# Fitting a minibinder to a lytic cellulose monooxygenase

How can a small helical protein grip a surface where oily side chains, charged groups and exposed backbone lie side by side? This site on a fungal lytic cellulose monooxygenase (C4-dehydrogenating) consists mostly of loops, and a binder must cover its hydrophobic patches without leaving polar groups buried and unpaired. All structures and outcomes here are computed rather than measured, and real binding may differ.

Target sequence: MHLSSVALGLGLAASVAQGHYVYPGLTSGSVRTPAWTHVRRTVDMYNMAPVQDVTTTAIRCNVDPAFSTKEILTVQAGTEVGFWMQSGISHTGPLFFYLAKVPAGQTAATWDGSGSVWFKIYEEKANTGGSVSWPNAGTSNPKVTLPKSLPNGDYLLRVEHIAMHGAYTLNGAQHYLACGQITVTGGGSGTPGPLVSFPGAYKPTDPGILYNMYASDKTYINPGPKIWLG

Starting binder, 79 residues: SMKEELERLKKELKEMKKNGASGKEKKKFYEKFKKVMEKFGLSQELDDMMEIFGAEPEEMDEQMYKFFMFMIEQLLKQQ

Backbone model:
Amino acid sequence: MHLSSVALGLGLAASVAQGHYVYPGLTSGSVRTPAWTHVRRTVDMYNMAPVQDVTTTAIRCNVDPAFSTKEILTVQAGTEVGFWMQSGISHTGPLFFYLAKVPAGQTAATWDGSGSVWFKIYEEKANTGGSVSWPNAGTSNPKVTLPKSLPNGDYLLRVEHIAMHGAYTLNGAQHYLACGQITVTGGGSGTPGPLVSFPGAYKPTDPGILYNMYASDKTYINPGPKIWLG
Amino acid sequence: SMKEELERLKKELKEMKKNGASGKEKKKFYEKFKKVMEKFGLSQELDDMMEIFGAEPEEMDEQMYKFFMFMIEQLLKQQ
């Protein structure tokens, strides 16, 4: 038996075998930020476990309270911003981006994102012409174009991929999410909404969360608020 | 033996968490841990995880401790 083959069946291989992933940093053009400098480090980082209980504060940013993420990336409205990953998205399910505008007196590095402050800026349409699928399969750099009319200021940028392979049971969906810290410049006078809270926006029984991807009816209804297009 | 070496690492890691450790002691532990991982062919996997942690070995925090302990215990199950 080759030692490398046995070793690959252990700790790191267990995380890879389950298809777990994290989003350690931001991307903007050629910029690729170091791990956890601009993205809040997530809980259970050692095995990359997802959030499954949508009713807890973990659904917001899944922040490891013992780690302080201090930097904020300046980005222009109307440009792409994203997250890098080492392994990429390996499970079937939708990808979402949300923003929350940081209130006066706080920064993207200090604010916890509480309240009815979150709005959706990206969602995908499921392809239901066979086995259900989403366009994000295999990406290691999920990204979104910030709406041009986005007001200037500090934001939390929330990326979320929901793995659906176990979502046919209550709390079986796996939410892989993180929050980046950004300052938006070059924006406009848009009025983002609808606004929701995390927790609050999702119920465990929402049809986009409690969902059987193996059923004959593959209709998928995106969870959370309607998308704001700017 | 590899089992004896892994048990020594496990004991050392527990002592460091219980009693506290300097950055220098944390780095020395990591160098020993890395050599053992090399013997198992896990060098690249370890390097990848250290990048994802985003911290140096001398800054070992709770998540790094959990990872090192988890890896040692998994490898012990194979011995």
């Amino acid at each position: 038996m080759h030692l490398s083959s046995v070793a690959l069946g252990l700790g790191l291989a267990a995380s890879v075998a389950q298809g777990h992933y994290v989003y350690p940093g931001l991307t903007s053009g050629s910029v690729r930020t170091p791990a956890w400098t601009h993205v809040r480090r997530t809980v259970d980082m050692y095995n990359m476990a997802p959030v499954q209980d949508v009713t807890t504060t973990a659904i917001r940013c899944n922040v490891d309270p013992a780690f302080s993420t201090k930097e904020i990336l300046t980005v222009q409205a109307g440009t792409e911003v994203g997250f890098w990953m080492q392994s990429g998205i390996s499970h079937t399910g939708p990808l979402f981006f949300y923003l929350a505008k940081v209130p006066a007196g706080q920064t993207a590095a200090t604010w916890d994102g509480s309240g009815s402050v979150w709005f959706k800026i990206y969602e995908e349409k499921a392809n239901t012409g066979g086995s259900v699928s989403w366009p994000n399969a295999g990406t290691s750099n999920p990204k979104v174009t910030l709406p041009k009319s986005l007001p200037n200021g500090d934001y939390l940028l929330r990326v979320e991929h929901i793995a659906m392979h176990g979502a046919y049971t209550l709390n079986g969906a796996q939410h892989y999410l993180a929050c980046g810290q950004i300052t938006v410049t070059g924006g406009g006078s848009g009025t983002p909404g609808p606004l929701v809270s995390f927790p609050g926006a999702y119920k465990p029984t929402d049809p986009g969360i409690l969902y059987n991807m193996y059923a004959s009816d593959k209709t998928y209804i995106n969870p959370g608020p309607k998308i704001w297009l700017g | 033996s590899m089992k004896e070496e892994l048990e020594r690492l496990k004991k050392e890691l527990k002592e460091m968490k219980k009693n506290g450790a300097s950055g220098k002691e944390k780095k020395k532990f990591y160098e020993k841990f890395k050599k053992v991982m090399e013997k198992f062919g896990l060098s690249q996997e370890l390097d990848d995880m250290m990048e994802i942690f985003g911290a140096e070995p001398e800054e070992m925090d709770e998540q790094m401790y959990k990872f090192f302990m988890f890896m040692i215990e998994q490898l012990l199950k194979q011995q």

Initially, the binder's third helix lies against target Trp36, Met45, Met48 and Gln86, while its fourth meets the target loop from Arg41 to Tyr46. Every mutation is in the binder. Each mutant is made from and compared with the working design, the best so far, and only an improvement is carried forward.

## Helices 3 and 4 against the target loops

What happens on changing methionine 49 to valine and glutamine 63 to glutamate?

Prediction: Predicted binding is essentially unchanged. The shorter Val49, in helix 3, loses contact with target Met48. In helix 4, Glu63 trades packing against target Arg41 and Tyr46 for Asp44, but still hydrogen-bonds to the target backbone at Met45 and Tyr46, which may explain the tolerance.

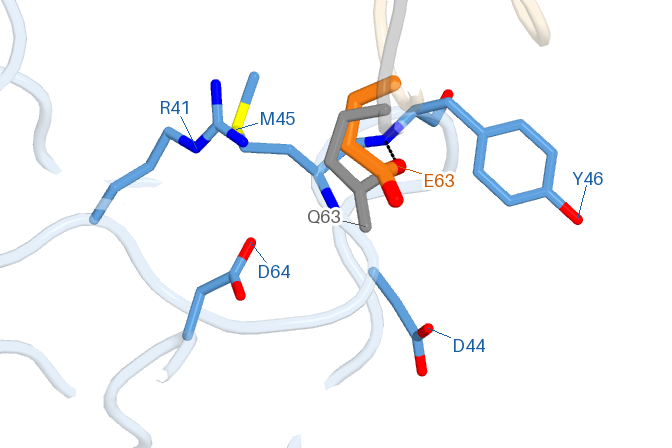
Glutamine 63 (gray) to glutamate (orange), with target Arg41, Asp44, Met45, Tyr46 and Asp64 in blue. Each close-up shows one of several predicted models, with close polar atoms joined by dashes; the text counts only contacts that most of the models share.

What does isoleucine 52 to tryptophan do in helix 3?

Prediction: Predicted binding is greatly reduced. Ile52 rests against target Met45 and Gln86 while its backbone hydrogen-bonds to target Trp36. With tryptophan, the binder cannot be placed reliably, probably because the double ring is too large for this space.

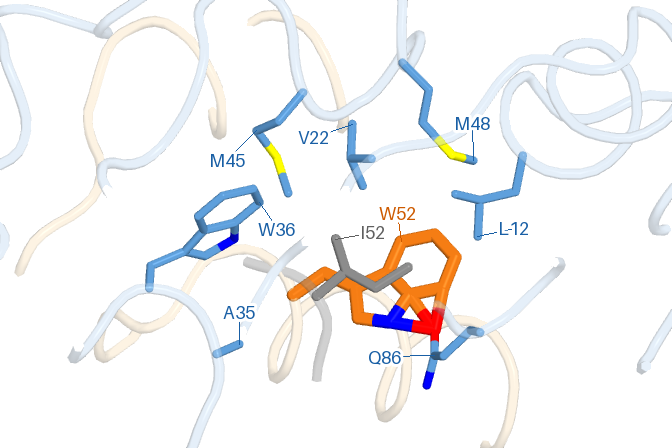
Isoleucine 52 to tryptophan, near target Trp36, Met45, Met48 and Gln86.

How does phenylalanine 70 to methionine fare in helix 4?

Prediction: Predicted binding is improved, and Met70 enters the working design. Phe70 has no lasting target contact, whereas methionine reaches target Tyr46, perhaps because a flexible chain settles more easily than a rigid ring. Binder Asp48 also gains a hydrogen bond to target Gln86.

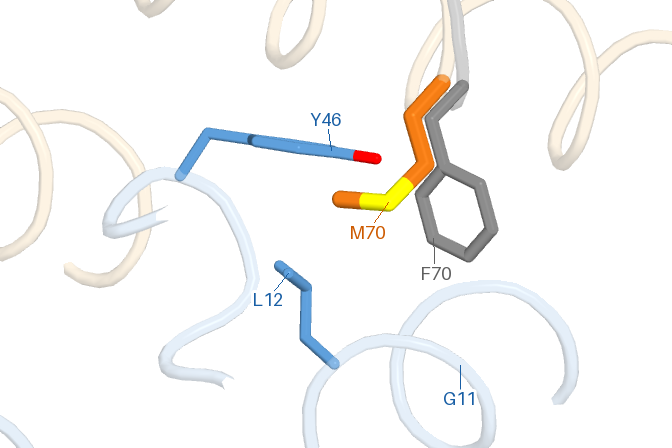
Phenylalanine 70 to methionine, beside target Gly11, Leu12 and Tyr46.

What follows from changing methionine 70 to aspartate?

Prediction: This leaves predicted binding about the same. Asp70 only grazes target Tyr46, but binder Gln63 gains contact with target Arg41 and hydrogen bonds to target Asp64 and the Thr42 backbone. These gains may compensate, or the earlier benefit may owe more to removing phenylalanine than to adding methionine.

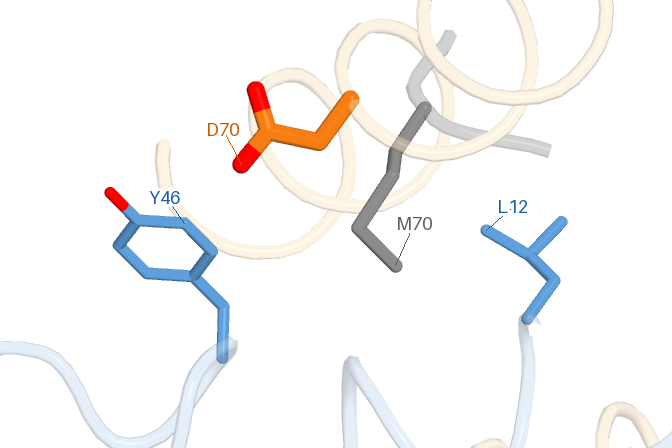
Methionine 70 to aspartate, beside target Leu12 and Tyr46.

What is the combined effect of glutamate 51 to aspartate, isoleucine 52 to alanine, phenylalanine 67 to methionine and glutamine 74 to serine?

Prediction: Predicted binding is sharply reduced, with no dependable bound arrangement. In the working design, Glu51 forms a salt bridge with target Arg32 and a hydrogen bond with target Gln86, while Ile52 nestles against target Pro24 and Met45. Shortening both plausibly puts these partners out of reach, although the helix 4 mutations may contribute.

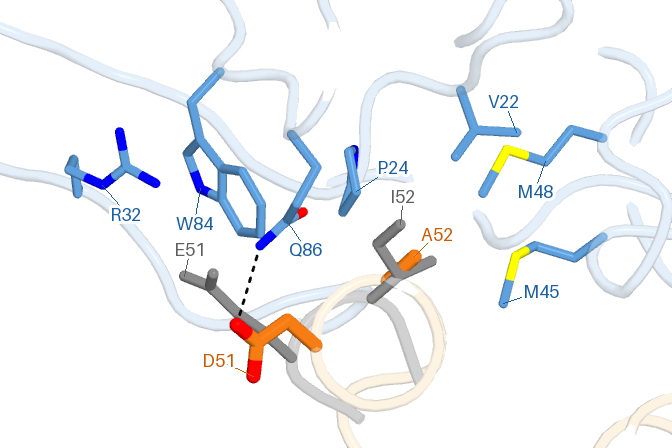
Isoleucine 52 to alanine and glutamate 51 to aspartate, with target Pro24, Arg32, Met45 and Gln86.

And phenylalanine 40 to proline, isoleucine 52 to valine, phenylalanine 67 to isoleucine and glutamine 79 to serine?

Prediction: Here too predicted binding is greatly reduced, and the binder's placement is uncertain. Binder Phe40 and Gln79 have no regular target partners, but proline could disrupt helix 2. Valine trims the side chain facing target Pro24, and Ile67 removes a ring near target Tyr46. No single cause is isolated.

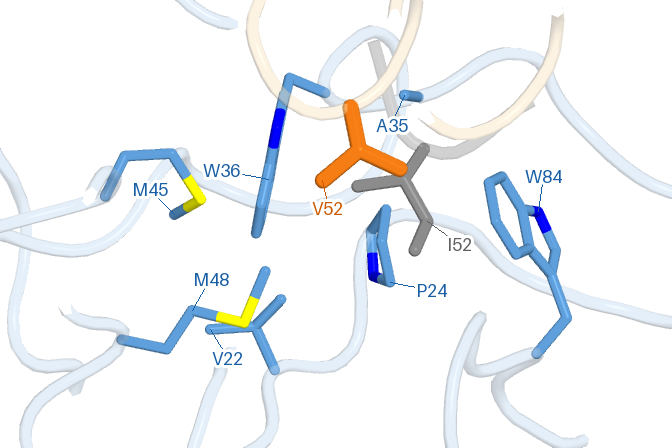
Isoleucine 52 to valine, among target Val22, Pro24, Trp36 and Met45.

## Around target Tyr46 and Gln86

What comes of aspartate 48 to asparagine together with phenylalanine 67 to tryptophan?

Prediction: The pair improves predicted binding, and both mutations are kept. Trp67 lies against target Tyr46, which the smaller ring only brushes. Asn48 still touches target Gln86 but gives up the hydrogen bond. Elsewhere, binder Gln63 gains hydrogen bonds to target Asp64 and the Thr42 backbone, while binder Phe53 leaves target Tyr46. The broader aromatic surface is a plausible cause, though either mutation could be responsible.

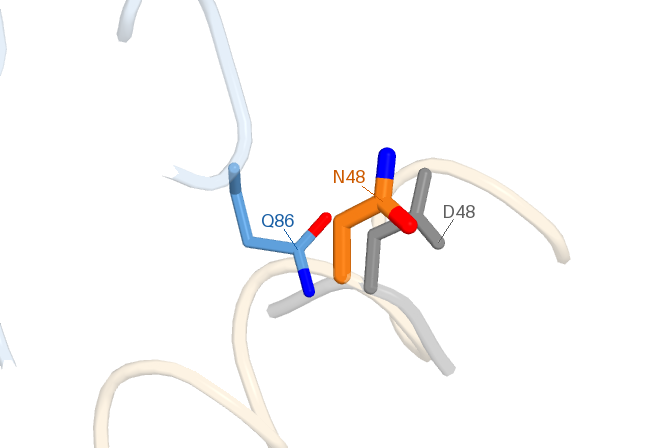
Aspartate 48 to asparagine, beside target Gln86.

How does the design respond to glutamine 63 to alanine and tryptophan 67 to phenylalanine?

Prediction: Predicted binding is reduced by a wide margin. Gln63, whose amide can both donate and accept hydrogen bonds, engages target Asp64 and the target backbone at Thr42, Val43, Met45 and Tyr46. Alanine loses this network, and binder Phe67 only skims target Tyr46. Renewed contact between binder Phe53 and that tyrosine evidently cannot compensate.

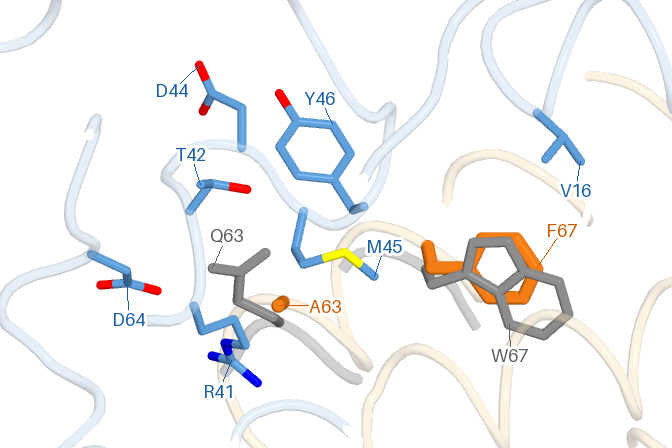
Glutamine 63 to alanine and tryptophan 67 to phenylalanine, with target Thr42, Met45, Tyr46 and Asp64.

What does glutamine 74 to serine do alone?

Prediction: Predicted binding is effectively unchanged. This position, late in helix 4, exchanges target Leu12 for Leu10. Its tolerance suggests that the other mutations explain the loss in the earlier mutant containing Ser74.

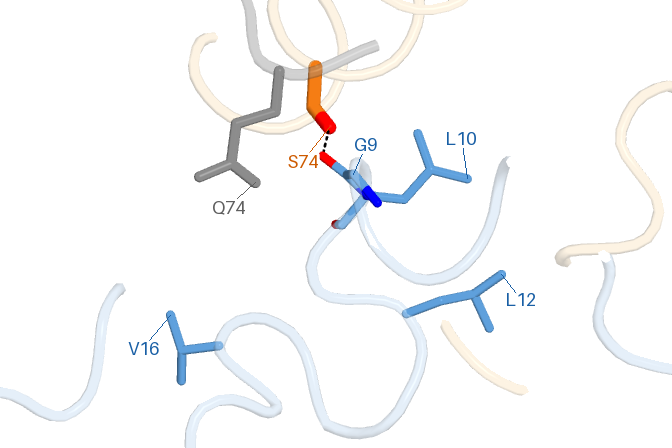
Glutamine 74 to serine, near target Gly9, Leu10, Leu12 and Val16.

## The target arginines and neighbouring hydrophobic patches

What results from glutamate 51 to lysine, glycine 54 to lysine, lysine 66 to leucine and leucine 75 to arginine?

Prediction: This mutant has much reduced predicted binding. Lys51 loses the salt bridge to target Arg32, as expected for like charges, and touches target His2 instead. The binder shifts, losing contacts with target Met48 and Gln86, although Lys54 gains a salt bridge to target Glu71. Leu66 stays against target Tyr46, and Arg75 finds no stable partner. Charge reversal is a likely contributor.

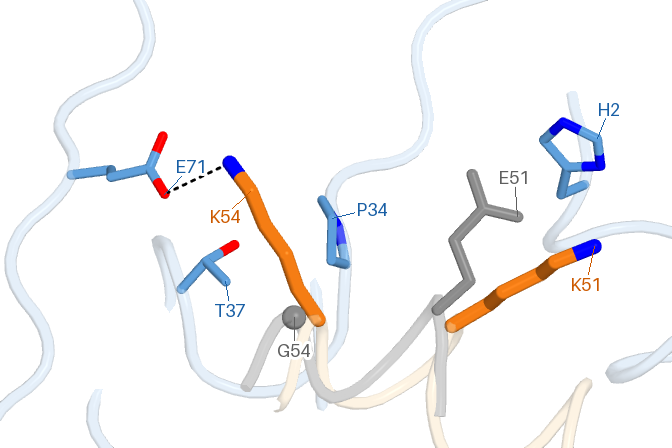
Glutamate 51 to lysine and glycine 54 to lysine, with the old binder overlaid on the new pose near target His2, Pro34, Thr37 and Glu71.

What about isoleucine 52 to phenylalanine with aspartate 61 to glutamine?

Prediction: Predicted binding is strongly reduced, and no convincing complex emerges. Phenylalanine may crowd the space beside target Pro24 and Met45, while neutral glutamine cannot reproduce the salt bridge from Asp61, in the binder's loop, to target Arg41. Either could account for the loss.

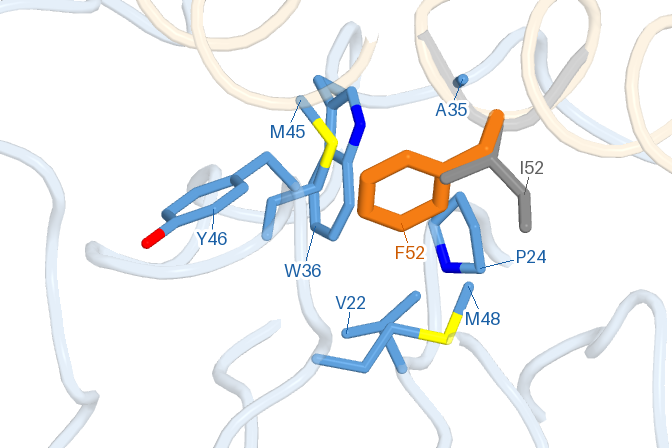
Isoleucine 52 to phenylalanine, overlaid on the earlier design's pose among target Pro24, Trp36, Met45 and Met48.

How do asparagine 48 to aspartate, tryptophan 67 to alanine, methionine 70 to valine and leucine 75 to tyrosine act together?

Prediction: They greatly reduce predicted binding. Ala67 scarcely reaches target Tyr46, binder Met49 leaves target Tyr46 and Met48, and binder Ile52 leaves target Pro24. These central losses apparently outweigh Asp48's hydrogen bond to target Gln86 and the new contacts of Val70 with target Gly11 and Tyr75 with target Leu10.

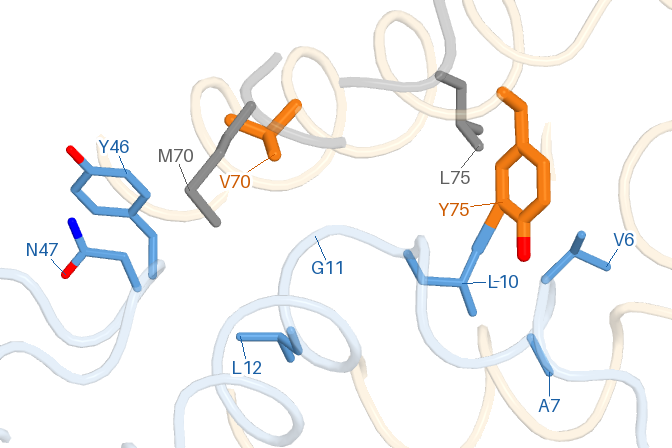
Methionine 70 to valine and leucine 75 to tyrosine, near target Leu10, Gly11, Tyr46 and Asn47.

What is expected from glutamate 51 to leucine, glycine 54 to serine, methionine 70 to arginine and leucine 75 to methionine?

Prediction: Predicted binding is heavily reduced, with no trustworthy placement. Leucine cannot replace Glu51's polar bonds to target Arg32 and Gln86. The other mutated positions touch the target only lightly beforehand, making position 51 the leading suspect, though an unproven one.

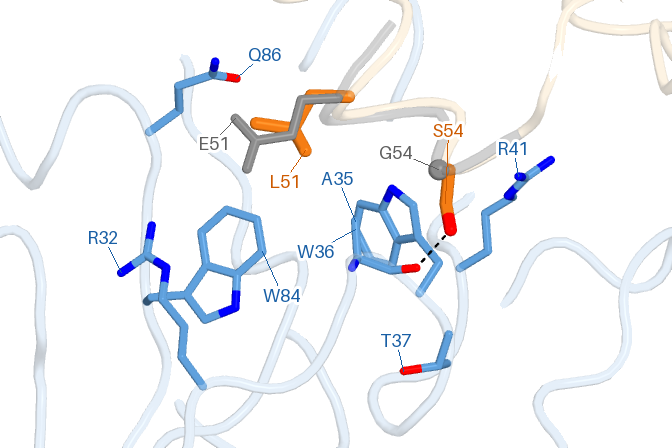
Glutamate 51 to leucine and glycine 54 to serine, with target Arg32, Ala35, Trp84 and Gln86.

What happens with tryptophan 67 to leucine alone?

Prediction: This single mutation greatly reduces predicted binding and leaves the binding mode unresolved. Trp67 leans on target Tyr46, and leucine, though hydrophobic, lacks its flat face. Since earlier designs dock with phenylalanine here, an aromatic ring seems to suit this position.

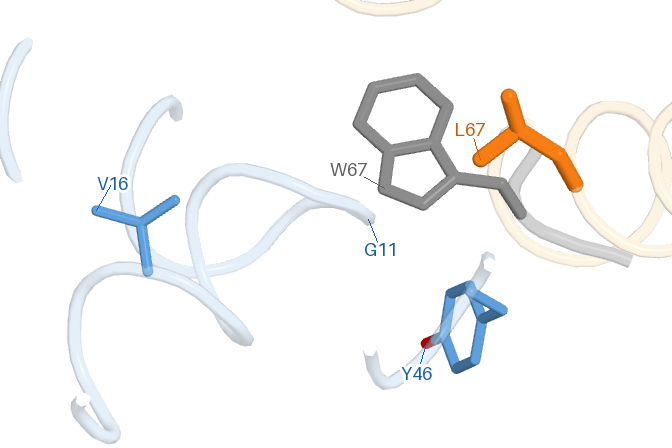
Tryptophan 67 to leucine, near target Gly11, Val16 and Tyr46.

## The rim near target Leu12 and the central loops

What follows from phenylalanine 40 to leucine, glutamate 45 to glutamine, alanine 55 to leucine and methionine 71 to glutamate?

Prediction: Predicted binding is improved, and all four mutations join the working design. The binder shifts, and Gln45 settles against target Leu12, where glutamate only brushes target Leu10. Leu55 gains faint contact with target Arg41 and Phe67, as does Glu71 with target Gly11 through Ala13. Position 40 still has no consistent partner. These modest changes do not clearly explain the gain.

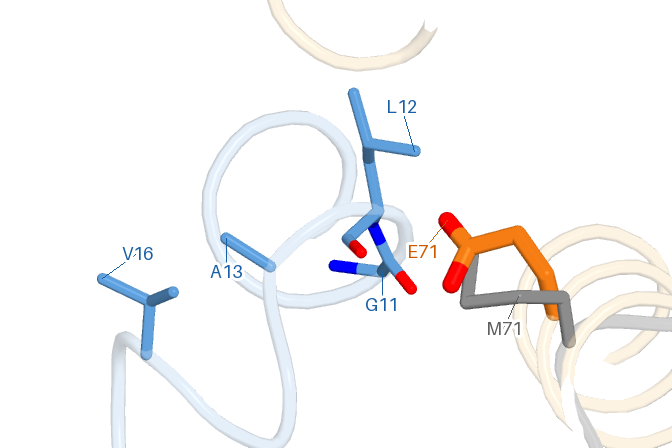
Methionine 71 to glutamate, beside target Gly11, Leu12, Ala13 and Val16.

How does isoleucine 52 to glutamate fare?

Prediction: Predicted binding is greatly reduced. Glu52 keeps the backbone hydrogen bond to target Trp36 and adds a bond to the backbone of target Gln86, but loses target Met45. Binder Gln63 also loses its packing on that methionine and its bonds to target Thr42 and Val43. Burying a charge in hydrophobic surroundings probably costs more than the new bond returns.

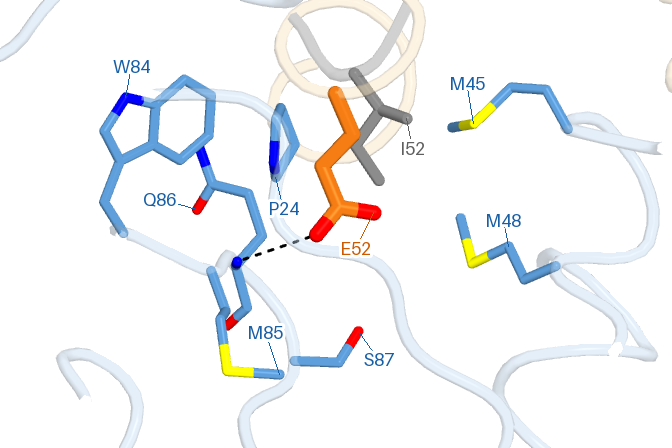
Isoleucine 52 to glutamate, among target Pro24, Met45, Trp84 and Gln86.

What do glutamine 45 to lysine, methionine 49 to arginine, aspartate 61 to arginine and glutamine 63 to isoleucine produce?

Prediction: The result is sharply reduced predicted binding. Arg61 trades the salt bridge with target Arg41 for contact with target Phe67, Ile63 retains only packing on target Met45, and Lys45 loses target Leu12. The binder moves, drawing Ile52 off target Pro24 and Met45. New hydrogen bonds, including those from Arg49 to the target backbone, appear insufficient to compensate.

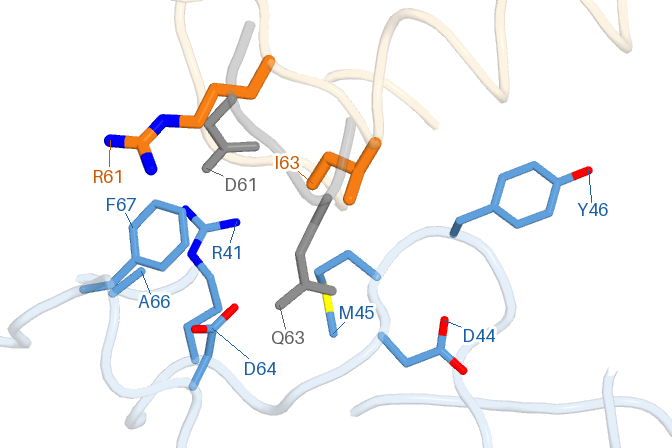
Glutamine 63 to isoleucine and aspartate 61 to arginine, with target Arg41, Met45, Asp64 and Phe67.

What is the effect of glutamine 63 to alanine with glutamate 71 to arginine?

Prediction: Predicted binding is reduced. Alanine again removes the hydrogen bonds to the target loop, while Arg71 merely grazes target Ala13. The binder shifts, bringing its Gln74 against target Val16. Because Glu71 makes only faint contacts, losing Gln63 is the likelier cause.

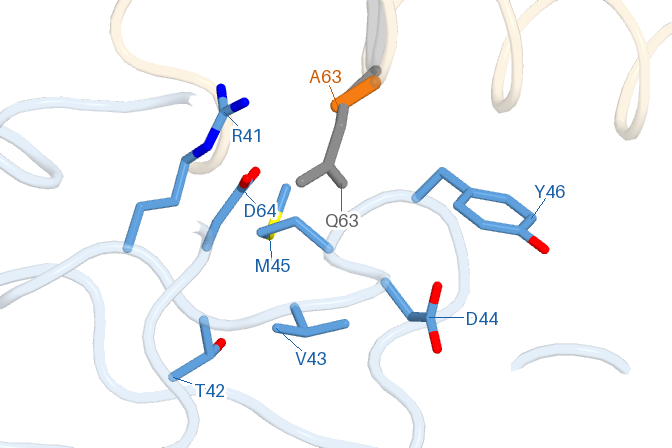
Glutamine 63 to alanine, with target Arg41 through Tyr46 and Asp64.

## The whole interface

The best design is the mutant that introduces Leu40, Gln45, Leu55 and Glu71, retaining Asn48, Trp67 and Met70 from earlier steps. Its predicted binding is greatly improved over the start, and its interface is modelled with confidence.

Final binder: SMKEELERLKKELKEMKKNGASGKEKKKFYEKFKKVMEKLGLSQQLDNMMEIFGLEPEEMDEQMYKWFMMEIEQLLKQQ

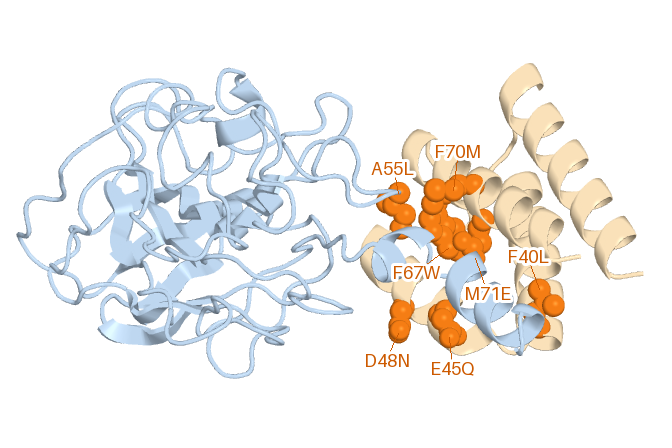
The final complex, with the target pale blue, the binder pale orange and side chains that differ from the start as orange spheres.

On binder helix 3, the predictions favor isoleucine at 52, fitted against target Pro24 and Met45, and glutamate at 51, paired with target Arg32. In the following loop they favor aspartate at 61, opposite target Arg41. On helix 4 they favor a hydrogen-bonding side chain at 63 (glutamine, with glutamate tolerated in an early mutant) and tryptophan at 67 against target Tyr46. The evidence is most direct for 52 and 67, since 51, 61 and 63 change only alongside other positions. There is more freedom at 70, which accepts methionine or aspartate, and at 74.

The predictions argue against a bulky ring or a negative charge at 52 and against losing the aromatic ring at 67. More tentatively, they discourage removing or reversing the charges at 51 and 61, or placing a nonpolar side chain at 63, even when new contacts appear elsewhere.